The target is an ANTAR domain-containing protein from Nocardia.

Target sequence: MTIYANSRSMTSSVTVEWAWRAARSEPAWRLSWLPHHLTREQARAGMELAELLGRTDSVADNQEQARADALAGALGLTVQAALSVLHQRMYDRHPRD

Starting nanobody, numbered sequentially along its chain: QVQLQESGGGLVQAGGSLRLSCAASGSGFSSYAIGWYRQAPGKQRELVAVIKNQWTYYADSVKGRFTISRDNAKNTVYLQMDSLRPEDTAVYYCNAALLDRSGAEYWGQGTQVTVSS

The predicted pose of the binder on its target:
């Protein structure tokens, strides 16, 4: 298990990305790498996609590719768009010192 | 730790082509998401293309003209730039990033691309 979730937040042992409950009514969730409110299921999908794209030991096969496509689709994105956002987040987090 | 060395920049006429290379030293190259960024004078550095495993991304301004590819045997990523335009003039930088909790990120020195009309 790599995603640790409760009623208020989701964190990961794999990715620095995280999600939190920001509102009382759906869509109630926020995800660190997307700007809009999400359902809990979409926030979970965003966490899983960030983990998948961040795995250092993975060799992407057809099954993993199909899973990535499904996760991105749940967010209204392509995998390619998600990759660009996550990559730019590393650039935007450039060390200040 | 990864060190990146860019090459292939230069002066080219509009409509021409260039191929940039980003050679990496160190282990674990296949685990990195490799990006090309560019920066024109007085502008912010912007993402051009990214490759991770089989997934590629292109900025709308270069889609259909630029192609990113990688050769894991040579630890090298390429940016093939076709149908070049004067607005492609910039310093091009490669970046290697781990998209995991380590957040490791490395930059090349940059290579100048100048497209004349």
């Amino acid at each position: 298990m790599t995603i640790y979730a409760n009623s208020r937040s989701m964190t990961s042992s794999v990715t620095v990305e995280w999600a939190w409950r920001a509102a009382r009514s759906e869509p109630a969730w926020r995800l660190s790498w997307l700007p809009h409110h999400l359902t809990r299921e979409q926030a979970r999908a965003g966490m899983e996609l960030a983990e998948l794209l961040g795995r250092t030991d993975s060799v992407a096969d057809n099954q993993e590719q199909a899973r990535a496509d499904a996760l991105a689709g749940a967010l209204g994105l392509t995998v390619q768009a998600a990759l660009s956002v996550l990559h730019q987040r590393m650039y935007d987090r450039h060390p200040r010192d | 730790q990864v060190q990146l060395q860019e090459s292939g920049g230069g002066l080219v006429q509009a409509g021409g082509s260039l191929r940039l290379s980003c050679a990496a030293s160190g282990s674990g190259f296949s685990s990195y998401a490799i990006g090309w960024y560019r920066q024109a004078p007085g502008k912010q550095r912007e993402l051009v293309a990214v490759i991770k495993n089989q997934w590629t991304y292109y900025a709308d301004s270069v889609k259909g003209r630029f192609t990113i590819s990688r050769d894991n045997a040579k630890n090298t990523v390429y940016l093939q730039m076709d149908s070049l335009r004067p607005e492609d003039t910039a310093v091009y930088y490669c970046n290697a990033a781990l998209l995991d909790r380590s957040g490791a990120e490395y930059w090349g020195q940059g290579t100048q691309v100048t497209v004349s009309s």

Nothing here has been measured: all structures and effects on binding are computer predictions.

## Candidate 1

What does V50S/N95T/D100T do to the starting nanobody? It is predicted to impair binding, so the start remains the running best. Binder S50 and T95 both hydrogen-bond to target H87, but the packing around that ring thins, and binder A33 and Y37 lose their hydrogen bonds to it. Small polar groups may be a poor substitute for a snug fit.

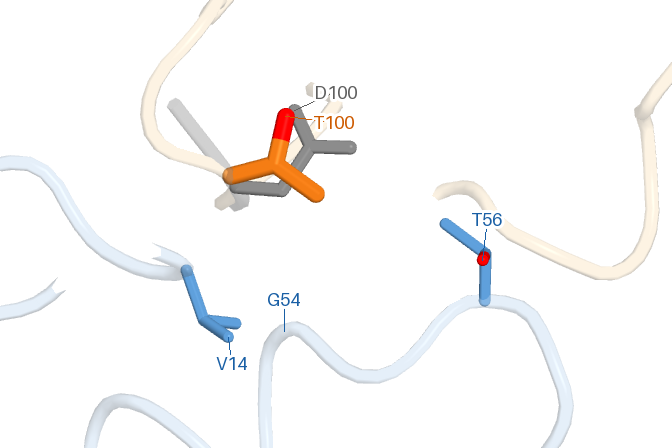
D100T beside target V14, G54 and T56, with the old side chain gray, the new one orange and target residues blue. Here and below, any dashes link polar atoms that lie close in one sampled model; the text follows the consensus of the predictions, so the two can differ.

## Candidate 2

How does A97W/L98V/D100S fare? The combination is computed to be unfavorable. The binder's new tryptophan reaches target H87 as well as M90, and its V98 rests against target T56. However, binder A33 and N95 each lose a contact with H87, so the bulky ring may disturb its neighbors.

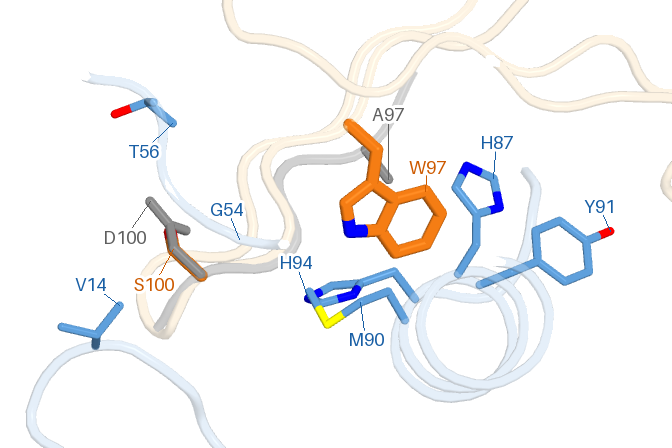
A97W and D100S with target V14, G54, H87 and M90.

## Candidate 3

What about S31T/W55A/E105Q? This candidate is predicted to bind far worse. Binder W55 lies against a nonpolar patch of target L52, L53, A60, A68 and V79, which alanine can hardly reach. Losing that packing is the likeliest cause, though the other edits also remove or redirect hydrogen bonds to the target's backbone.

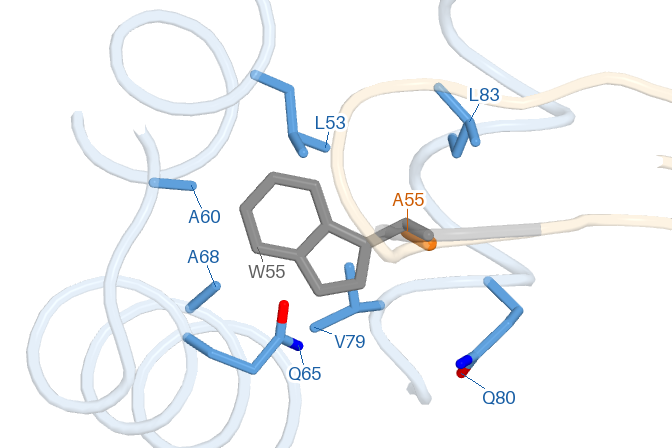
W55A among target L53, A60, A68 and V79.

## Candidate 4

Does L99I/D100E make a difference? It is predicted to diminish binding sharply. Binder I99 keeps leucine's contact with target L86 and adds L53, G54 and M90, while binder E100, like the aspartate before it, only grazes the target. The binder's W55 loses touch with target L52, but the contacts do not explain so large a drop.

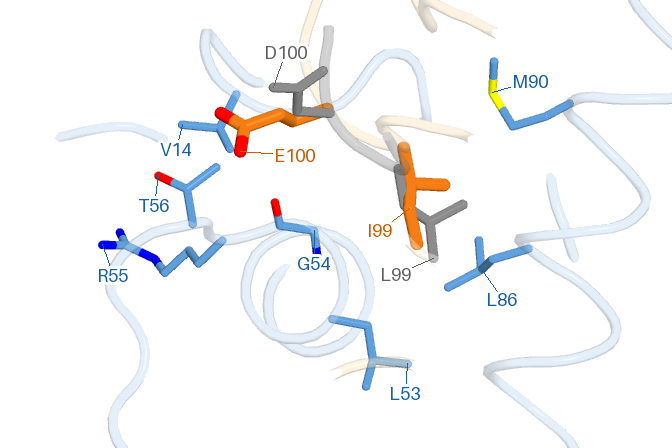
L99I and D100E near target V14, L53, G54, L86 and M90.

## Candidate 5

What happens with I34Y/R101I? The pair is predicted to be harmless but brings no gain, so it is not kept. Binder position 34 stays peripheral. At 101, isoleucine gives up arginine's hydrogen bonds to target S12 and T15, yet retains the packing along V14 to V16 and the backbone-to-backbone bond with V14, which may be enough.

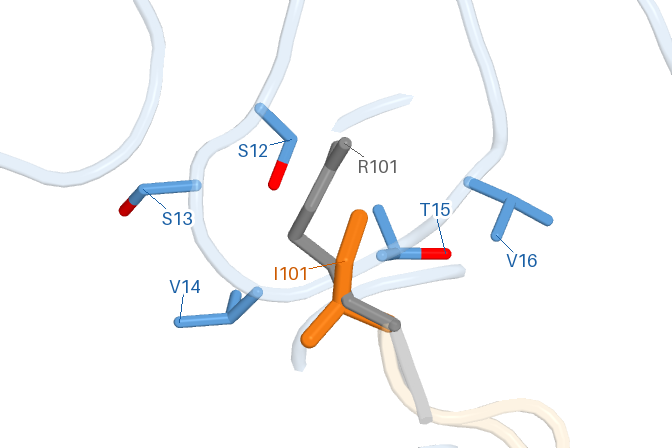
R101I alongside target S12 to V16.

## Candidate 6

Where does S31R/N53G/L98R lead? It is predicted to improve binding and becomes the running best. Binder position 31 trades a hydrogen bond to target T56 for a salt bridge with the negatively charged D57. The other two edited residues make little contact, but binder Q54 gains contacts with target V59 and A60, perhaps because the adjacent glycine lets the loop adjust. No single edit can take the credit.

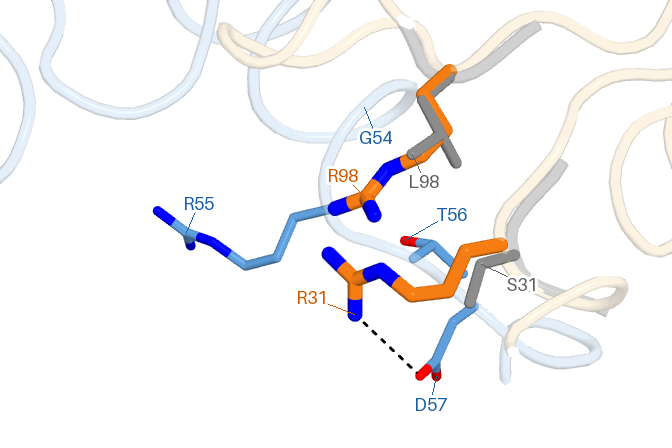
S31R and L98R with target G54, R55, T56 and D57.

## Candidate 7

With those edits carried forward, what does R31H/K52I/D100M do? It is computed to be strongly unfavorable. No reliable bound arrangement emerges, so the new contacts are unknown. The edits remove the binder arginine that pairs with target D57 and the lysine that hydrogen-bonds to the backbone of target L53 and T56, either of which could contribute.

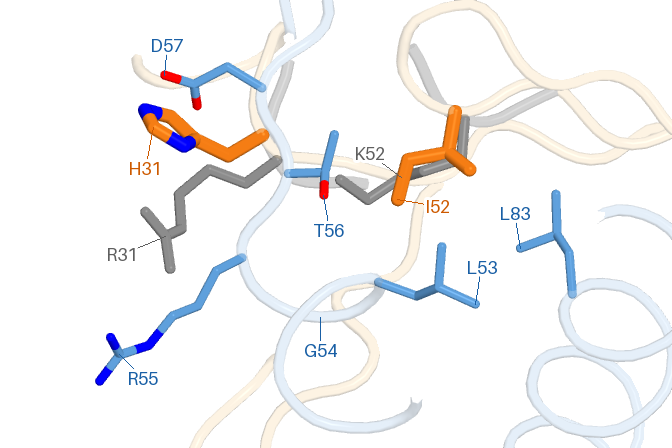
K52I and R31H with target L53, T56, D57 and L83.

## Candidate 8

How does K52I/G53Q/T56N compare with the running best? It is predicted to bind much worse. Binder I52 still touches target L83, but a hydrocarbon side chain cannot donate lysine's hydrogen bonds. Binder Q53 gains bonds to the backbone of target S58 and A60, while binder Q54 and A33 each lose one. Two large drops involving K52I suggest that the lysine matters, although neither isolates it.

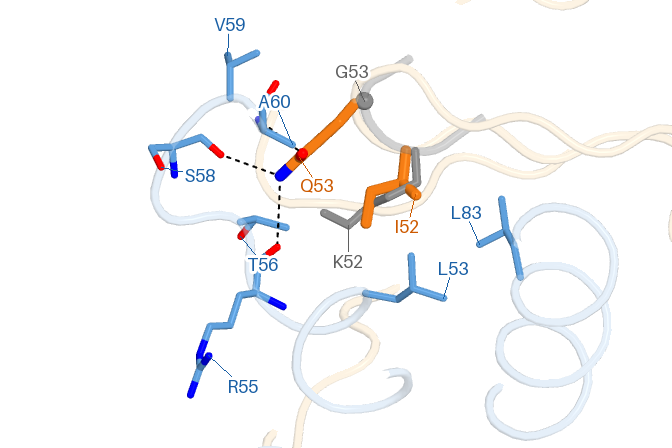
K52I and G53Q near target L53, T56, S58, A60 and L83.

## Candidate 9

What comes of Y57K/L99F? Predicted binding is about the same, and the running best stands. Binder K57 lies against target Q80 and S84, as tyrosine does. The larger ring of binder F99 extends the packing from target L53 and L86 to L83, H87 and M90, without a net benefit for the pair.

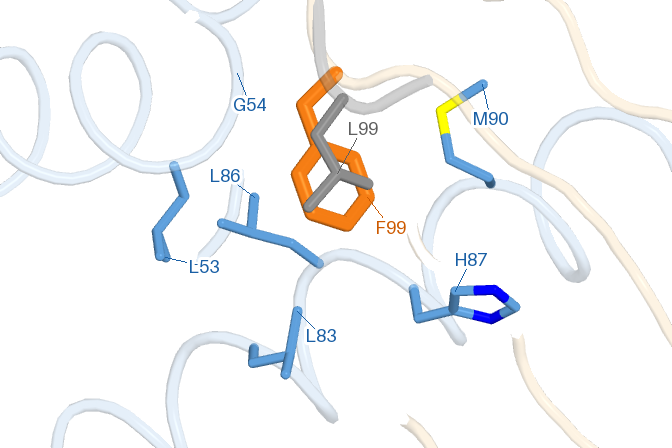
L99F among target L53, L83, L86, H87 and M90.

## Candidate 10

And Y57T/D100M? These edits are predicted to be harmful. Binder T57 still meets target Q80 and S84, and binder M100 settles against target V14 and G54. The cost may lie elsewhere, since binder A33, L47 and A97 lose contacts with target H87, Q88 and M90, respectively.

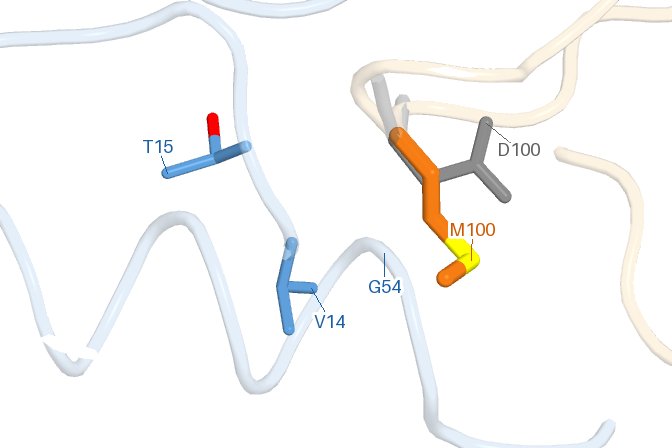
D100M beside target V14, T15 and G54.

## Candidate 11

What is the effect of V50I/W55L/L99I, three swaps between hydrophobic residues? Together they are predicted to diminish binding. Both binder isoleucines add contacts, but leucine at 55 reaches only target V59 and V79, giving up L52, L53, A60, Q65 and A68. As with alanine, a smaller side chain seems unable to cover the patch that tryptophan spans.

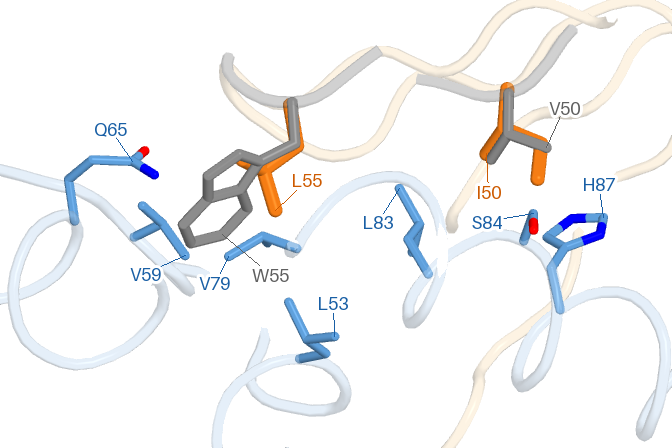
W55L and V50I with target L53, V59, V79, L83 and H87.

## Candidate 12

Does S30T/Y57E shift the balance? The pair is computed to be roughly neutral and is not adopted. Binder position 30 exchanges a hydrogen bond to the backbone of target D57 for contact with S58. Binder E57 still rests on target Q80 and S84, so this position appears to tolerate either charge.

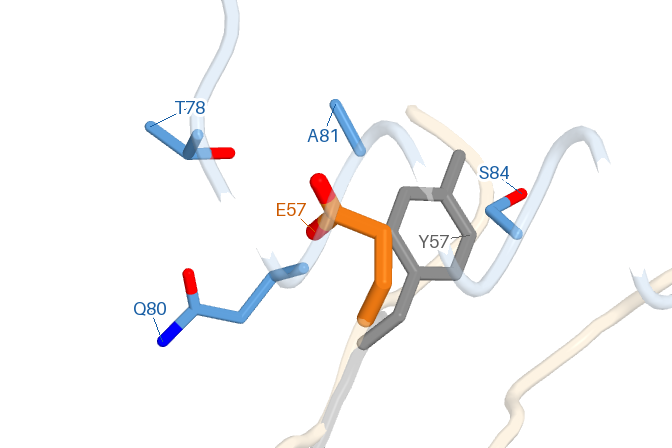
Y57E near target T78, Q80, A81 and S84.

## Candidate 13

How does the nanobody respond to Y57T/R101F? The edits are predicted to impair binding severely. Binder F101 keeps the backbone bond to target V14, but loses the bonds to S12 and T15 and the packing against S13 and V16. Isoleucine sheds most of these too without apparent harm, so the ring's shape or the lost V16 contact may matter. Y57T could also contribute: it keeps its contacts and adds a hydrogen bond, but has now featured in two setbacks.

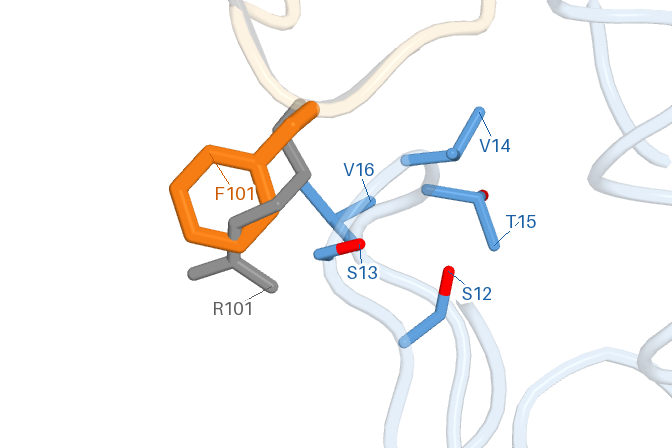
R101F alongside target S12 to V16.

## Candidate 14

What if the binder takes two asparagines, R31N/Q54N? Binding is predicted to change little, and the running best stays. Binder N31 touches target T56 instead of pairing with D57. The shorter binder N54 keeps its bond to the backbone of target A60 but lets go of V59 and Q65. The salt bridge therefore looks dispensable, at least in this combination.

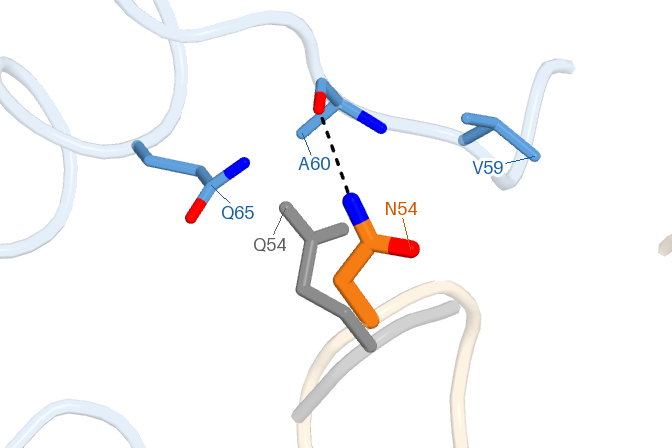
Q54N beside target V59, A60 and Q65.

## Candidate 15

What follows from A33S/G103A? It is predicted to boost binding, and both edits join the running best. Binder A33 bonds to target H87 through its backbone, whereas serine offers a hydroxyl for the job, and binder Y37 loses its own bond to that histidine. Binder A103 only brushes target M90 and H94, as glycine does, but might stiffen its loop. Either edit could be responsible.

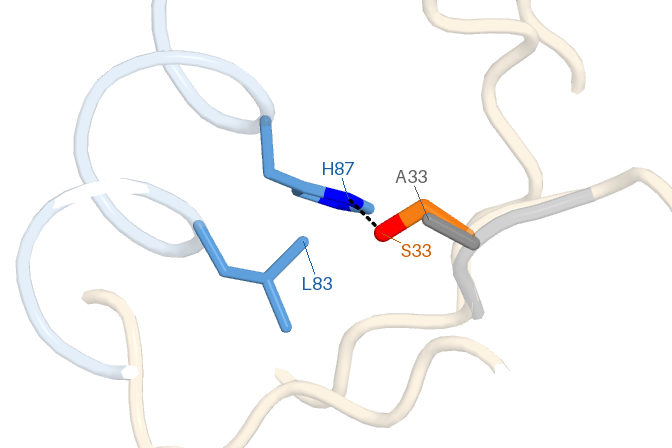
A33S with target L83 and H87.

## Candidate 16

On this new background, how does L99Y/D100S do? It is computed to be unfavorable. Binder Y99 leaves leucine's partners, target L53 and L86, for contacts that include a hydrogen bond to target E17, while binder S100 finds no stable partner. Binder S30 and R31 also lose their hold on target D57. The new polar bond apparently cannot offset these changes.

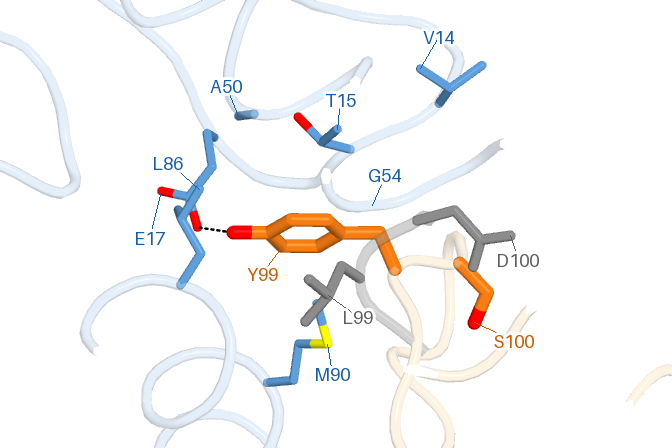
L99Y and D100S near target T15, E17, G54, L86 and M90.

## Candidate 17

What about the same tyrosine in G53R/L99Y? This candidate is predicted to bind worse. Binder R53 forms a salt bridge with target E64 and bonds to the backbone of D57, and this time the tyrosine stays against target L53 and L86. Binder S30 and R31 again lose their D57 contacts. Since R31N is tolerated, that loss may signal a wider shift in fit rather than cause the drop itself.

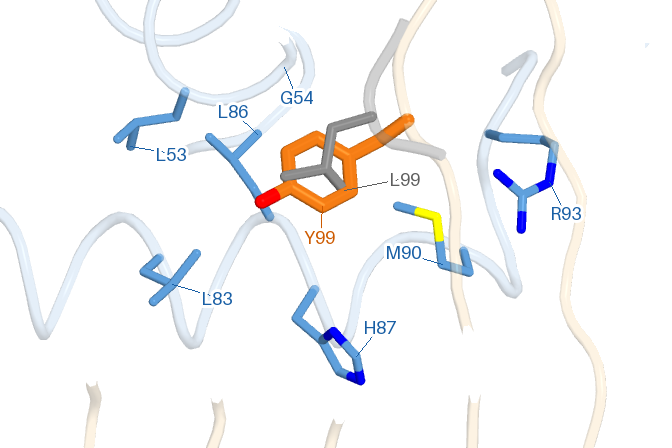
L99Y among target L53, G54, L86, H87 and M90.

## What this target wants

The best design overall is candidate 15, which carries S31R/A33S/N53G/L98R/G103A and is predicted to bind far better than the start.

Final sequence: QVQLQESGGGLVQAGGSLRLSCAASGSGFSRYSIGWYRQAPGKQRELVAVIKGQWTYYADSVKGRFTISRDNAKNTVYLQMDSLRPEDTAVYYCNAARLDRSAAEYWGQGTQVTVSS

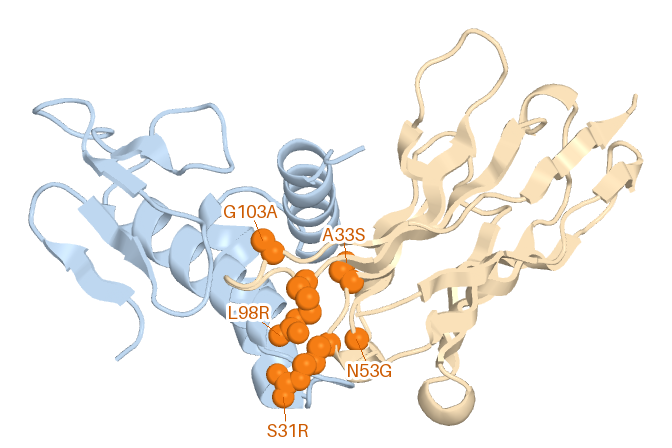
The whole final complex, with the target pale blue, the binder pale orange and side chains that differ from the start as orange spheres.

The predictions favor a large aromatic at binder 55, where tryptophan covers the patch around target L52, L53 and V79, and a lysine at binder 52 to bond with the target's backbone. Around target H87, they favor hydrogen bonds from binder S33 and N95 combined with packing from binder Y37 and V50. Binder 99 suits leucine or phenylalanine against target L53 and L86, and binder 101 suits arginine or isoleucine along target V14 to V16.

Arginine at binder 31 complements target D57, though asparagine appears to serve too, and binder 57 accepts tyrosine, lysine or glutamate. Binder G53, R98 and A103 belong to the favored combinations despite making little direct contact.

On the binder, the predictions argue against shrinking W55, making K52 nonpolar, or loosening the fit around target H87. They also disfavor designs with isoleucine or tyrosine at 99, threonine at 57 or phenylalanine at 101. Every candidate that replaces D100 is predicted to bind worse, although that aspartate scarcely meets the target. Because all these edits come in combinations, each preference is an inference.